# Shaping an antibody Fv against a DUF4351 protein

The target is a DUF4351 domain-containing protein from an unclassified Okeania, possibly a single domain of it: MSPEELEIVENRGIAMQDERGRIAYAEEQGEARGEAKGRLNQAIALVKLLIIQRFGEVSEDISSQIEGLPLADVEDLVKAFLSFNSLQDLESWLQERLI

The starting binder is an antibody Fv: VH: QVQLQQSGPGLVKPSGTLSLTCAVSGASISSIALFSWVRQSPGRGLEWIGGILNPDRINYSPSLKSRVTMSVDQPKNQFSLHLTSVTAADTAVYYCARLTMTQSYWGQGTLVTVSS VL: DIQLTQSPSSLSVSVGDRVTITCRASQAIKYRLAWYQQKPGKAPKLLLYAASTLQSGVPSRFSGSGSGTDFTLTISSLQPEDFATYYCQHINGGVFFGGGTKVEIK

Here is the predicted structure of the unmutated complex.
């Protein structure tokens, strides 16, 4: 193998190794985001089921605001739900997070 | 789709009252949101003036509280701003906004100039 | 009262640059921070809420991070339409805005 041919093989090997590294990192980040989104969607579905079972349907506006909450707020809502006596308590909970 | 349309005069004399109205469509003024007035003077940042959570809960910026009044006209689905005793320092672009934790809708903005 | 301190106040950058803007709250606010973009003559536009959640229709080159008191907005590869002023915002007893960061063409 000539020196020139050896350099080409080495450069292709380095490029392949770099590409594998970027792909592995991207796959890891995509999997982590998918798991986090799945946990959030499940938490939202559960809290909405609890609200509907106990107090009935909520407006589309309230439903969309719940669906936009990050996981930590959804978890706080679940904890607060234990103390709710009506849909008005849900509305107050949402209002208090705006002030 | 939520839209906010502002109206009101763009010129106010010193010591007068600045008055603006925001008409809301696509959402009820009684919906769960903070219906706000925000202003921005040339070269300065955004300054919140006050907000309506519901007709019985209206919060004002502490720095403006003594001169500001906000009100709701539920039948017209509108809310209004009144700022008294204005000076040149109150010259700004005024925005109405509907703010929630996850959404933000803004009016078109109104330049109000305080000039003799 | 919560104060939001943005830095830098302005940036001179080129298309393709990675842009980082910081916002510091005077007391802990968890993840309850939003980022807005404003172009001259236009109302502010919500980019991110809850520190890191992208608003619908916002390009993925925008990202946010942080919790507690220190927050960052990142633009991974600046585009021509991204030259604007950026504001952080928090709601707690009132609405608090950072002083703004103007991102200008170099």
């Amino acid at each position: 193998m000539s020196p020139e041919e050896l350099e080409i093989v080495e450069n292709r090997g380095i490029a392949m190794q770099d590409e594998r590294g970027r792909i592995a990192y991207a796959e890891e980040q995509g999997e982590a985001r998918g798991e986090a989104k799945g946990r959030l969607n499940q938490a939202i579905a559960l809290v909405k089921l609890l609200i509907i079972q106990r107090f009935g349907e909520v407006s589309e506006d309230i439903s969309s605001q719940i669906e936009g909450l990050p996981l930590a707020d959804v978890e706080d809502l679940v904890k607060a739900f234990l103390s709710f006596n009506s849909l008005q308590d849900l509305e107050s909970w949402l209002q208090e997070r705006l002030i | 789709q939520v839209q906010l349309q502002q109206s009101g005069p763009g010129l106010v004399k010193p010591s007068g009252t600045l008055s603006l109205t925001c008409a809301v469509s696509g959402a009820s003024i009684s919906s769960i949101a903070l219906f706000s007035w925000v202003r921005q003077s040339p070269g300065r940042g955004l300054e919140w003036i006050g907000g309506i959570l519901n007709p019985d809960r209206i919060n004002y910026s502490p720095s403006l509280k003594s001169r500001v009044t906000m009100s709701v006209d539920q039948p017209k689905n509108q809310f209004s701003l009144h700022l008294t005793s204005v000076t040149a320092a109150d010259t700004a672009v005024y925005y109405c906004a509907r703010l929630t934790m996850t959404q933000s809708y803004w009016g078109q903005g109104t330049l109000v100039t305080v000039s003799s | 009262d919560i104060q939001l301190t943005q830095s830098p106040s302005s940036l001179s950058v080129s298309v393709g640059d990675r842009v980082t803007i910081t916002c510091r709250a005077s007391q802990a606010i968890k993840y309850r921070l939003a980022w807005y973009q404003q172009k001259p003559g236009k109302a502010p536009k919500l980019l991110l809420y809850a520190a890191s959640t992208l608003q619908s229709g916002v390009p993925s080159r925008f990202s946010g991070s942080g919790s507690g008191t220190d927050f960052t907005l990142t633009i991974s590869s600046l585009q021509p339409e991204d030259f604007a002023t950026y504001y952080c915002q928090h709601i707690n007893g009132g609405v608090f805005f950072g002083g703004g960061t103007k991102v200008e063409i170099k």

Binder residues carry H: for the heavy chain or L: for the light chain, and target residues have no prefix. Numbering runs sequentially along each chain. The structures and effects described here are computed predictions, unverified by experiment.

The site is mostly helical, spanning D61 to D76 and the stretch from E91 to the terminal I99. At the start, the heavy-chain loops lie against Q65, G68 and the terminal stretch, while the light chain mainly meets P70 and the nearby acidic residues.

## Step 1: T to N at position H:102

H:T102, in CDR-H3, rests against G68. Changing it to N is likely an improvement, and the mutation is carried forward.

Asparagine keeps that contact and adds a hydrogen bond to the backbone of S64, probably because its amide reaches farther than threonine's hydroxyl. H:M101 and L:G93 also engage L98.

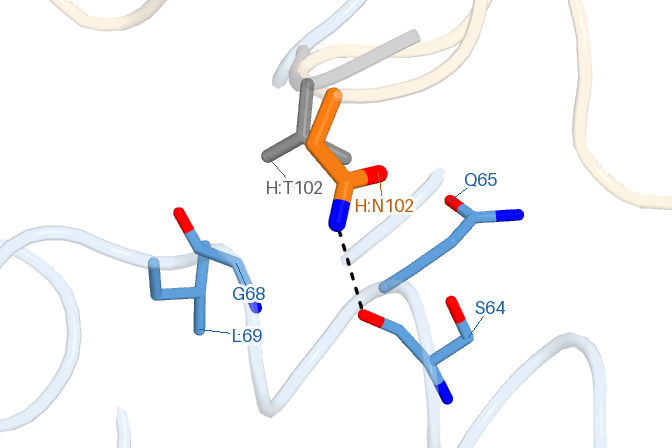
T to N at H:102 near S64, Q65, G68 and L69, with the old side chain gray, the new one orange and target residues blue. In every panel, a dashed line is a polar contact in that particular model; the text goes by what most predictions agree on, which may be fewer bonds.

## Step 2: R to T at H:57, Y to E at L:31, Y to D at L:49

H:R57 touches I99, L:Y31 touches A72, and L:Y49 lies against G68. This variant is predicted to be a far worse binder than the best design so far.

H:T57 and L:E31 find no lasting partner, and L:D49 only grazes G68. Salt bridges from L:K30 to D76 and L:R32 to D73 appear, but they apparently cannot offset shorter side chains and added negative charge facing an acidic surface.

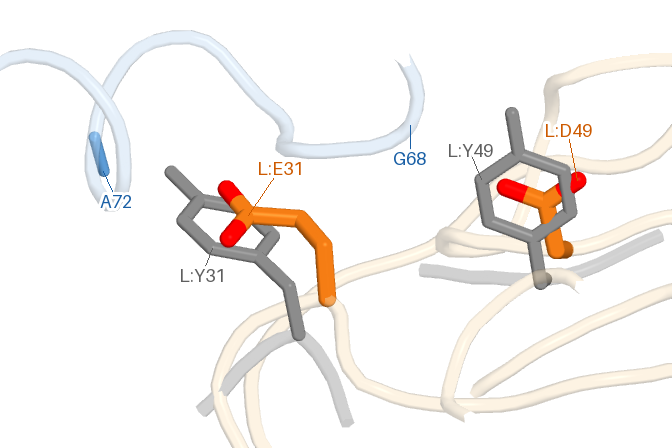
Y to E at L:31 and Y to D at L:49, with G68 and A72.

## Step 3: I to P at H:32, R to F at H:57, R to D at H:98

H:I32 packs against E91, L94 and Q95, and its backbone hydrogen-bonds to Q65. H:R57 touches I99, and H:R98 forms a salt bridge with D61. In the model, this variant falls far short of the best design so far.

No reliable pose emerges. Proline removes a backbone NH and aspartate reverses the charge facing D61, so either could be responsible.

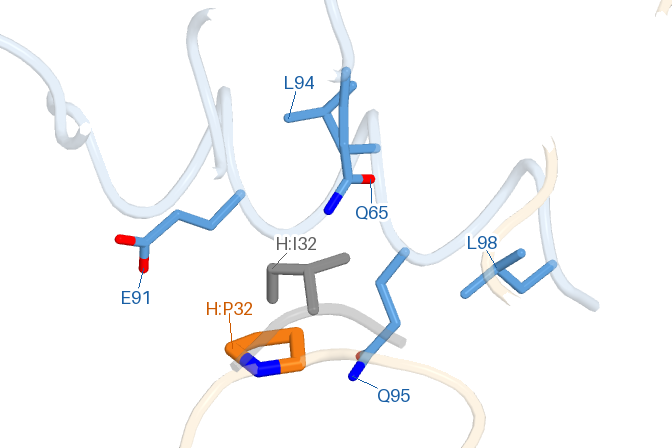
I to P at H:32, laid onto the earlier pose, with Q65, E91, L94, Q95 and L98.

## Step 4: L to P at H:99, Y to W at L:49, N to Y at L:92

H:L99 grazes L98, L:N92 grazes L98 and I99, and L:Y49 lies against G68. Given these mutations, the model expects greatly diminished binding.

The complex has no dependable arrangement. Proline may distort CDR-H3, or the larger rings may crowd the interface.

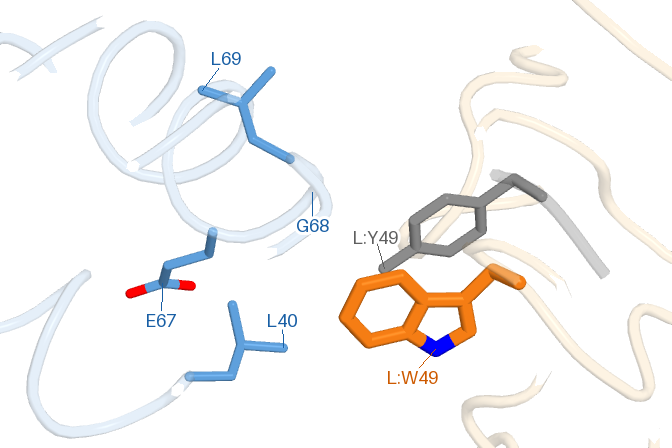
Y to W at L:49, with L40, E67, G68 and L69.

## Step 5: L to W at H:53, N to K at H:102, R to G at L:32

H:L53 covers Q95, L98 and I99 and makes a backbone hydrogen bond to Q95. H:N102 meets S64 and G68, while L:R32 sits near the like-charged R97. The predicted effect is strongly unfavorable.

The model cannot place this binder with confidence. Tryptophan may be too bulky for the space leucine fills, although the other mutations could equally be to blame.

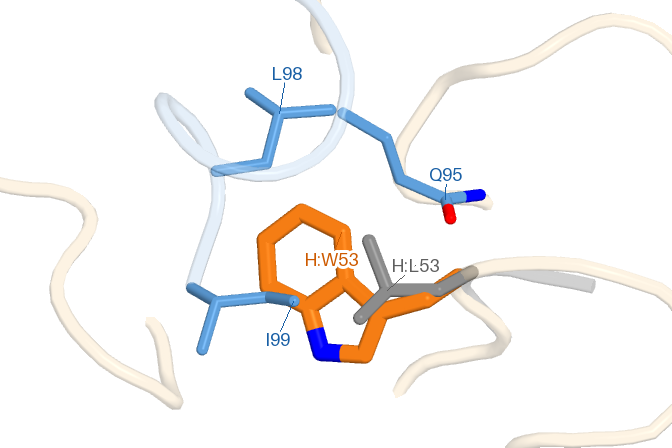
L to W at H:53, laid onto the earlier pose, with Q95, L98 and I99.

## Step 6: S to H at position H:31

H:S31, in CDR-H1, only brushes D61. Predicted binding places the histidine variant about level with the best design so far, and serine stays.

The ring reaches E91 and Q95, but H:I32 loses Q95, H:L53 loses L98 and H:R57 loses I99. Gains and losses seem to cancel.

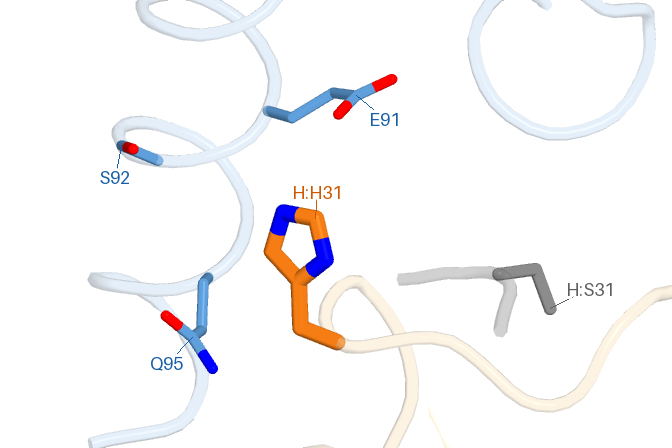
S to H at H:31, with the old binder laid onto the new pose, beside E91, S92 and Q95.

## Step 7: S to N at H:31, Y to Q at L:31, N to D at L:92

H:S31 brushes D61, L:Y31 touches A72, and L:N92 grazes L98 and I99. This combination is likely a setback.

L:Q31 contacts P70, while the other new residues remain marginal. The salt bridges to D73 and D76 appear again and H:N102 gains a hydrogen bond to S64, but H:M101 loses L98. These contacts do not clearly explain the decline.

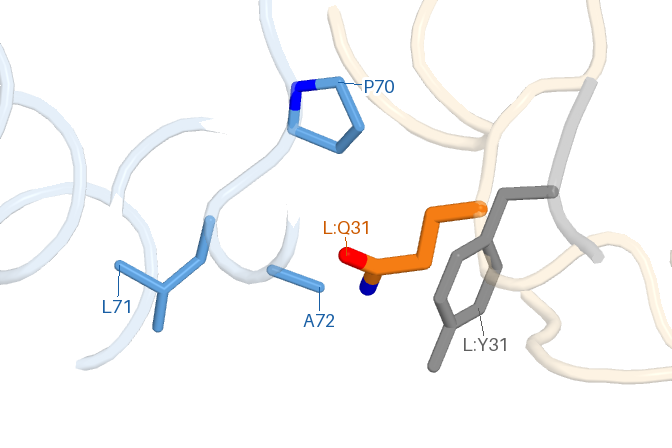
Y to Q at L:31, with P70, L71 and A72.

## Step 8: N to E at position H:102

H:N102 hydrogen-bonds to the S64 backbone and rests on G68. The glutamate variant is predicted to be a much poorer binder than the best design so far.

This mutation alone leaves no credible pose. A carboxylate cannot donate a hydrogen bond to a backbone carbonyl, and its charge is probably costly to bury against a helix bearing D61 and E67.

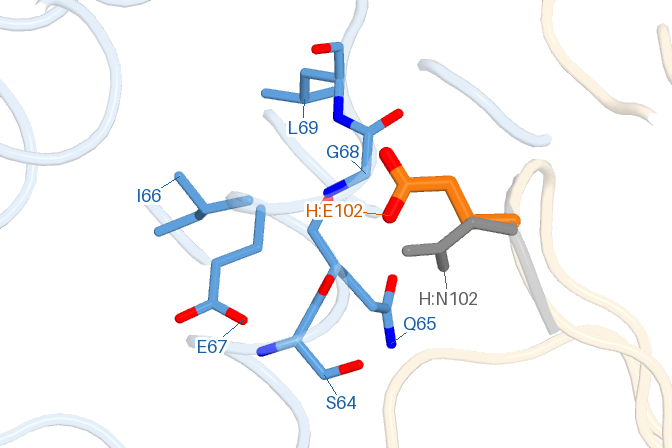
N to E at H:102, laid onto the earlier pose, with the target stretch from S64 to L69.

## Step 9: S to M at H:31, R to A at H:57, T to I at H:100

H:S31 brushes D61, H:R57 touches I99, and H:T100 packs against Q65. Carrying these mutations, the binder is expected to underperform the best design so far by a wide margin.

The pose becomes uncertain. All three replace polar groups with hydrocarbon or sulfur, which may suit this partly polar surface poorly.

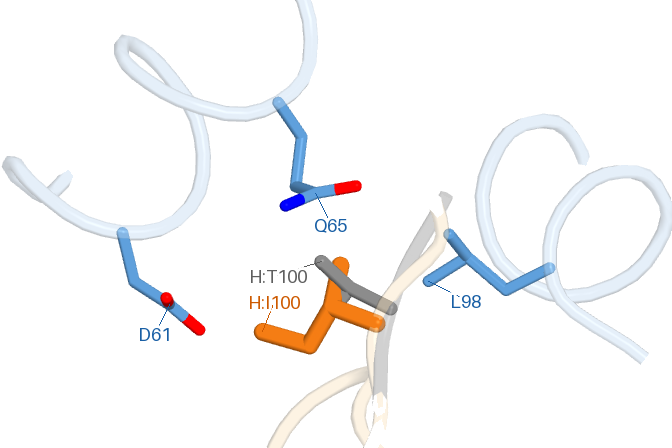
T to I at H:100, with D61, Q65 and L98.

## Step 10: M to W at position H:101

H:M101, in CDR-H3, lies against R97 and L98. Given tryptophan here, the model expects diminished binding.

The indole spreads across G68, L69, P70 and R97 but gives up L98. A flexible methionine may fit this space better than a rigid ring, even though the ring touches more residues.

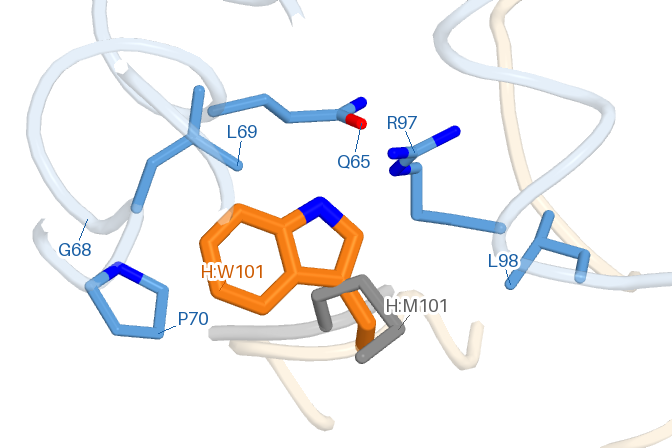
M to W at H:101, with Q65, G68, L69, P70, R97 and L98.

## Step 11: I to L at H:32, N to Y at H:102, R to T at L:32

H:I32 links Q65 with E91, L94 and Q95. H:N102 meets S64 and G68, and L:R32 lies near R97. The computed effect on binding is highly unfavorable.

No trustworthy pose results, and with all three loops altered together the cause cannot be isolated.

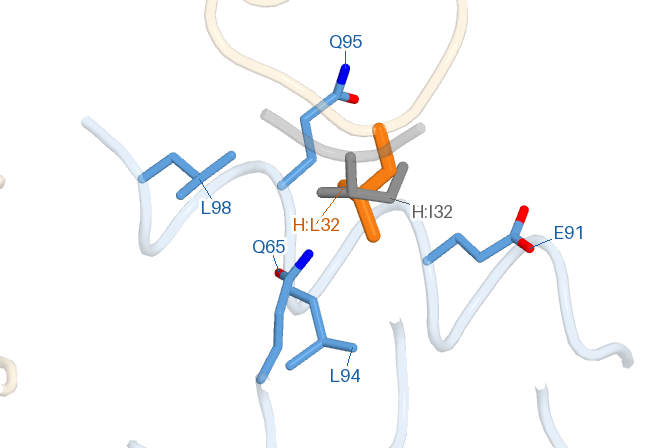
I to L at H:32, with Q65, E91, L94, Q95 and L98.

## Step 12: N to F at position H:102

H:N102 still holds the S64 backbone and touches G68. Predicted binding places the phenylalanine variant above the best design so far, and it is carried forward.

The ring packs against Q65, G68 and L98. Glycine has no side chain, so it probably leaves a flat patch whose burial repays the lost hydrogen bond. Nearby, H:Q103 switches its hydrogen bond from S64 to Q65 and H:M101 moves from R97 to P70. L:I91 gains I99 as H:R57 releases it.

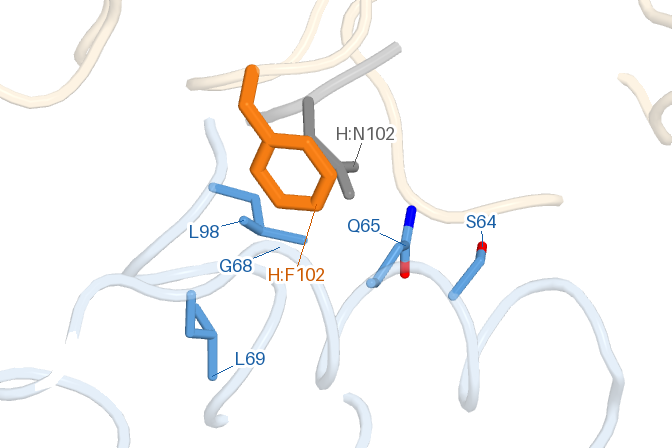
N to F at H:102, with S64, Q65, G68, L69 and L98.

## Step 13: S to H at position H:31

In the design carrying H:F102, H:S31 still only brushes D61. Histidine here is likely a major setback.

It packs against Q95 and bonds to it through the backbone, and H:L53 also gains a backbone bond there. However, H:I32 loses L94 and Q95, and L:A50 loses P70. Histidine seems to displace its neighbor more severely than in step 6.

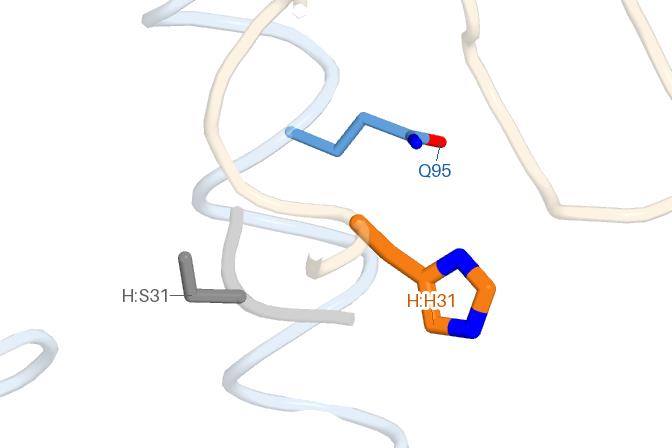
S to H at H:31, with the old binder laid onto the new pose, beside Q95.

## Step 14: I to L at position H:32

H:I32 packs against E91, L94 and Q95 and bonds to Q65 through its backbone. The leucine variant is predicted to be a far weaker binder than the best design so far.

Leucine keeps L94 and the Q65 bond and adds a backbone bond to D61, but it loses E91 and Q95. L:Y31 gains P70, while H:Q103 loses its bond to Q65. Since the isomers are the same size, isoleucine's branching near the backbone probably matters.

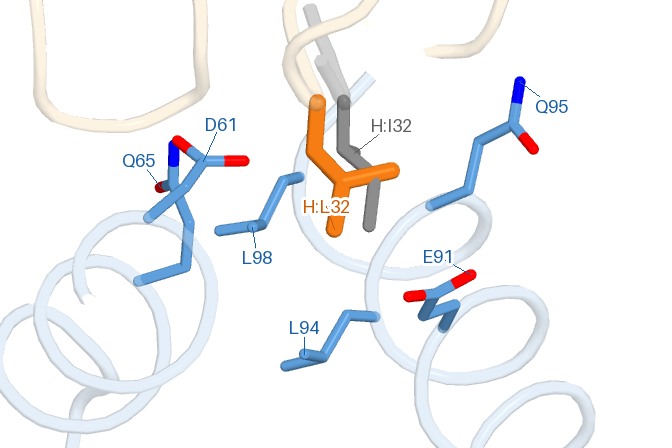
I to L at H:32, with D61, Q65, E91, L94, Q95 and L98.

## Step 15: F to W at H:35, Q to E at H:103, T to Q at L:53

H:Q103 hydrogen-bonds to Q65, while H:F35 and L:T53 make no lasting target contact. This variant is expected to outperform the best design so far, and all three mutations are carried forward.

H:E103 keeps the bond to Q65, and the other two still make no steady contact. H:L53 gains a backbone bond to Q95, and H:R57 forms a salt bridge with E96. The benefit may be indirect, and no single mutation can be credited.

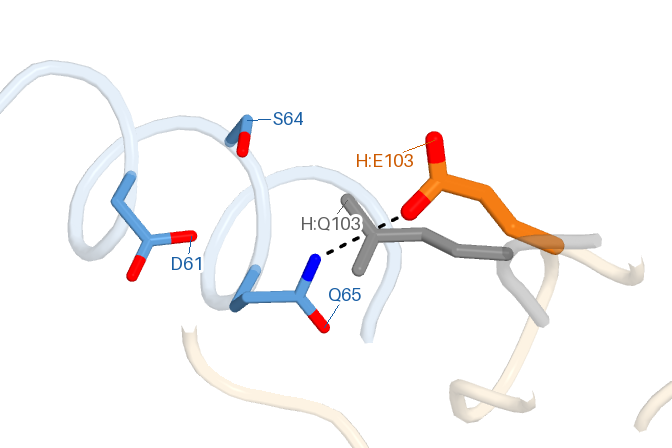
Q to E at H:103, with D61, S64 and Q65.

## Step 16: L to I at H:34, M to N at H:101, Y to V at L:31

H:L34 touches I99, H:M101 lies against P70, and L:Y31 now has no steady partner. Given these mutations, the model expects sharply reduced binding.

The pose shifts. H:I34 keeps I99, L:V31 remains unengaged, and H:N101 leaves P70 to bond with the backbones of R97 and L98. H:I32 slides from D61 and I62 toward L98 and I99, plausibly weakening its grip across the two helices.

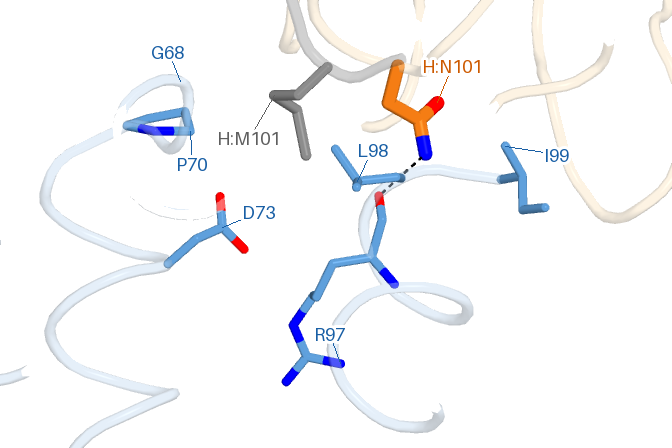
M to N at H:101, with G68, P70, D73, R97, L98 and I99.

## Step 17: S to H at position H:31

In the design from step 15, H:S31 again brushes D61. The predicted effect of histidine is about neutral, and serine stays.

The ring now packs against D61, while L:R32 loses its salt bridge to D73. The same mutation thus finds different partners in different backgrounds, without a net gain in any.

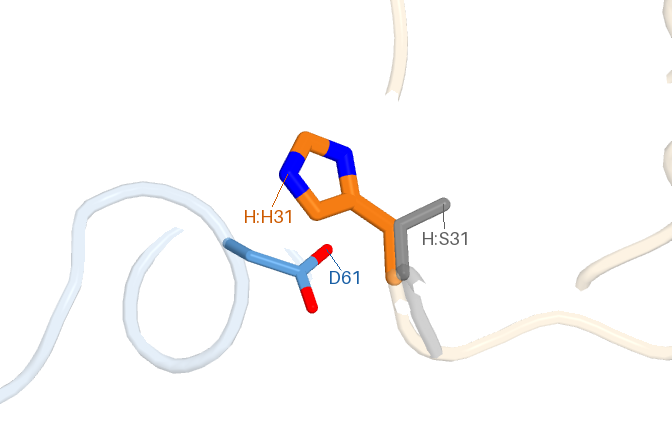
S to H at H:31, with D61.

## The resulting design

The best design overall comes from step 15: VH: QVQLQQSGPGLVKPSGTLSLTCAVSGASISSIALWSWVRQSPGRGLEWIGGILNPDRINYSPSLKSRVTMSVDQPKNQFSLHLTSVTAADTAVYYCARLTMFESYWGQGTLVTVSS VL: DIQLTQSPSSLSVSVGDRVTITCRASQAIKYRLAWYQQKPGKAPKLLLYAASQLQSGVPSRFSGSGSGTDFTLTISSLQPEDFATYYCQHINGGVFFGGGTKVEIK

It differs from the start by F to W at H:35, T to F at H:102, Q to E at H:103 and T to Q at L:53. It is predicted to bind far better, and its modelled interface is confident.

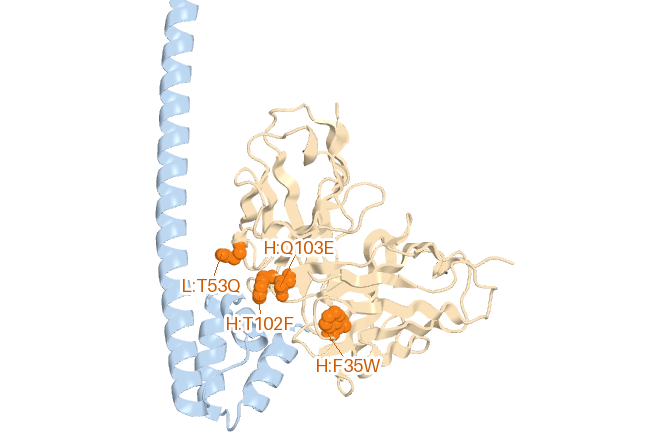
The whole final complex, with the target pale blue, the binder pale orange and side chains that differ from the start as orange spheres.

## What this target wants from a binder

The predictions favor nonpolar side chains of the appropriate shape at the center. Isoleucine at H:32 spans D61, I62, Q65, L94 and Q95. Phenylalanine at H:102 covers Q65 and G68, and flexible methionine at H:101 joins L:A50 against P70. H:L34, H:W48, H:L53, H:N59 and L:I91 enclose the terminal I99, whose backbone bonds to L:G93.

Polar partners complete the modelled interface: H:T100 and H:E103 at Q65, H:N54 at Q95, and arginines at H:57 and L:32 for E96 and D73. These are less well tested individually.

The predictions argue against leucine at H:32, tryptophan at H:101 and glutamate at H:102, and they give no reason to enlarge H:S31. Prolines in the heavy-chain loops and added acids on the light chain appear only in poorly ranked combinations, so the case against them is weaker. Throughout, a new contact seems worthwhile only when the central packing survives it.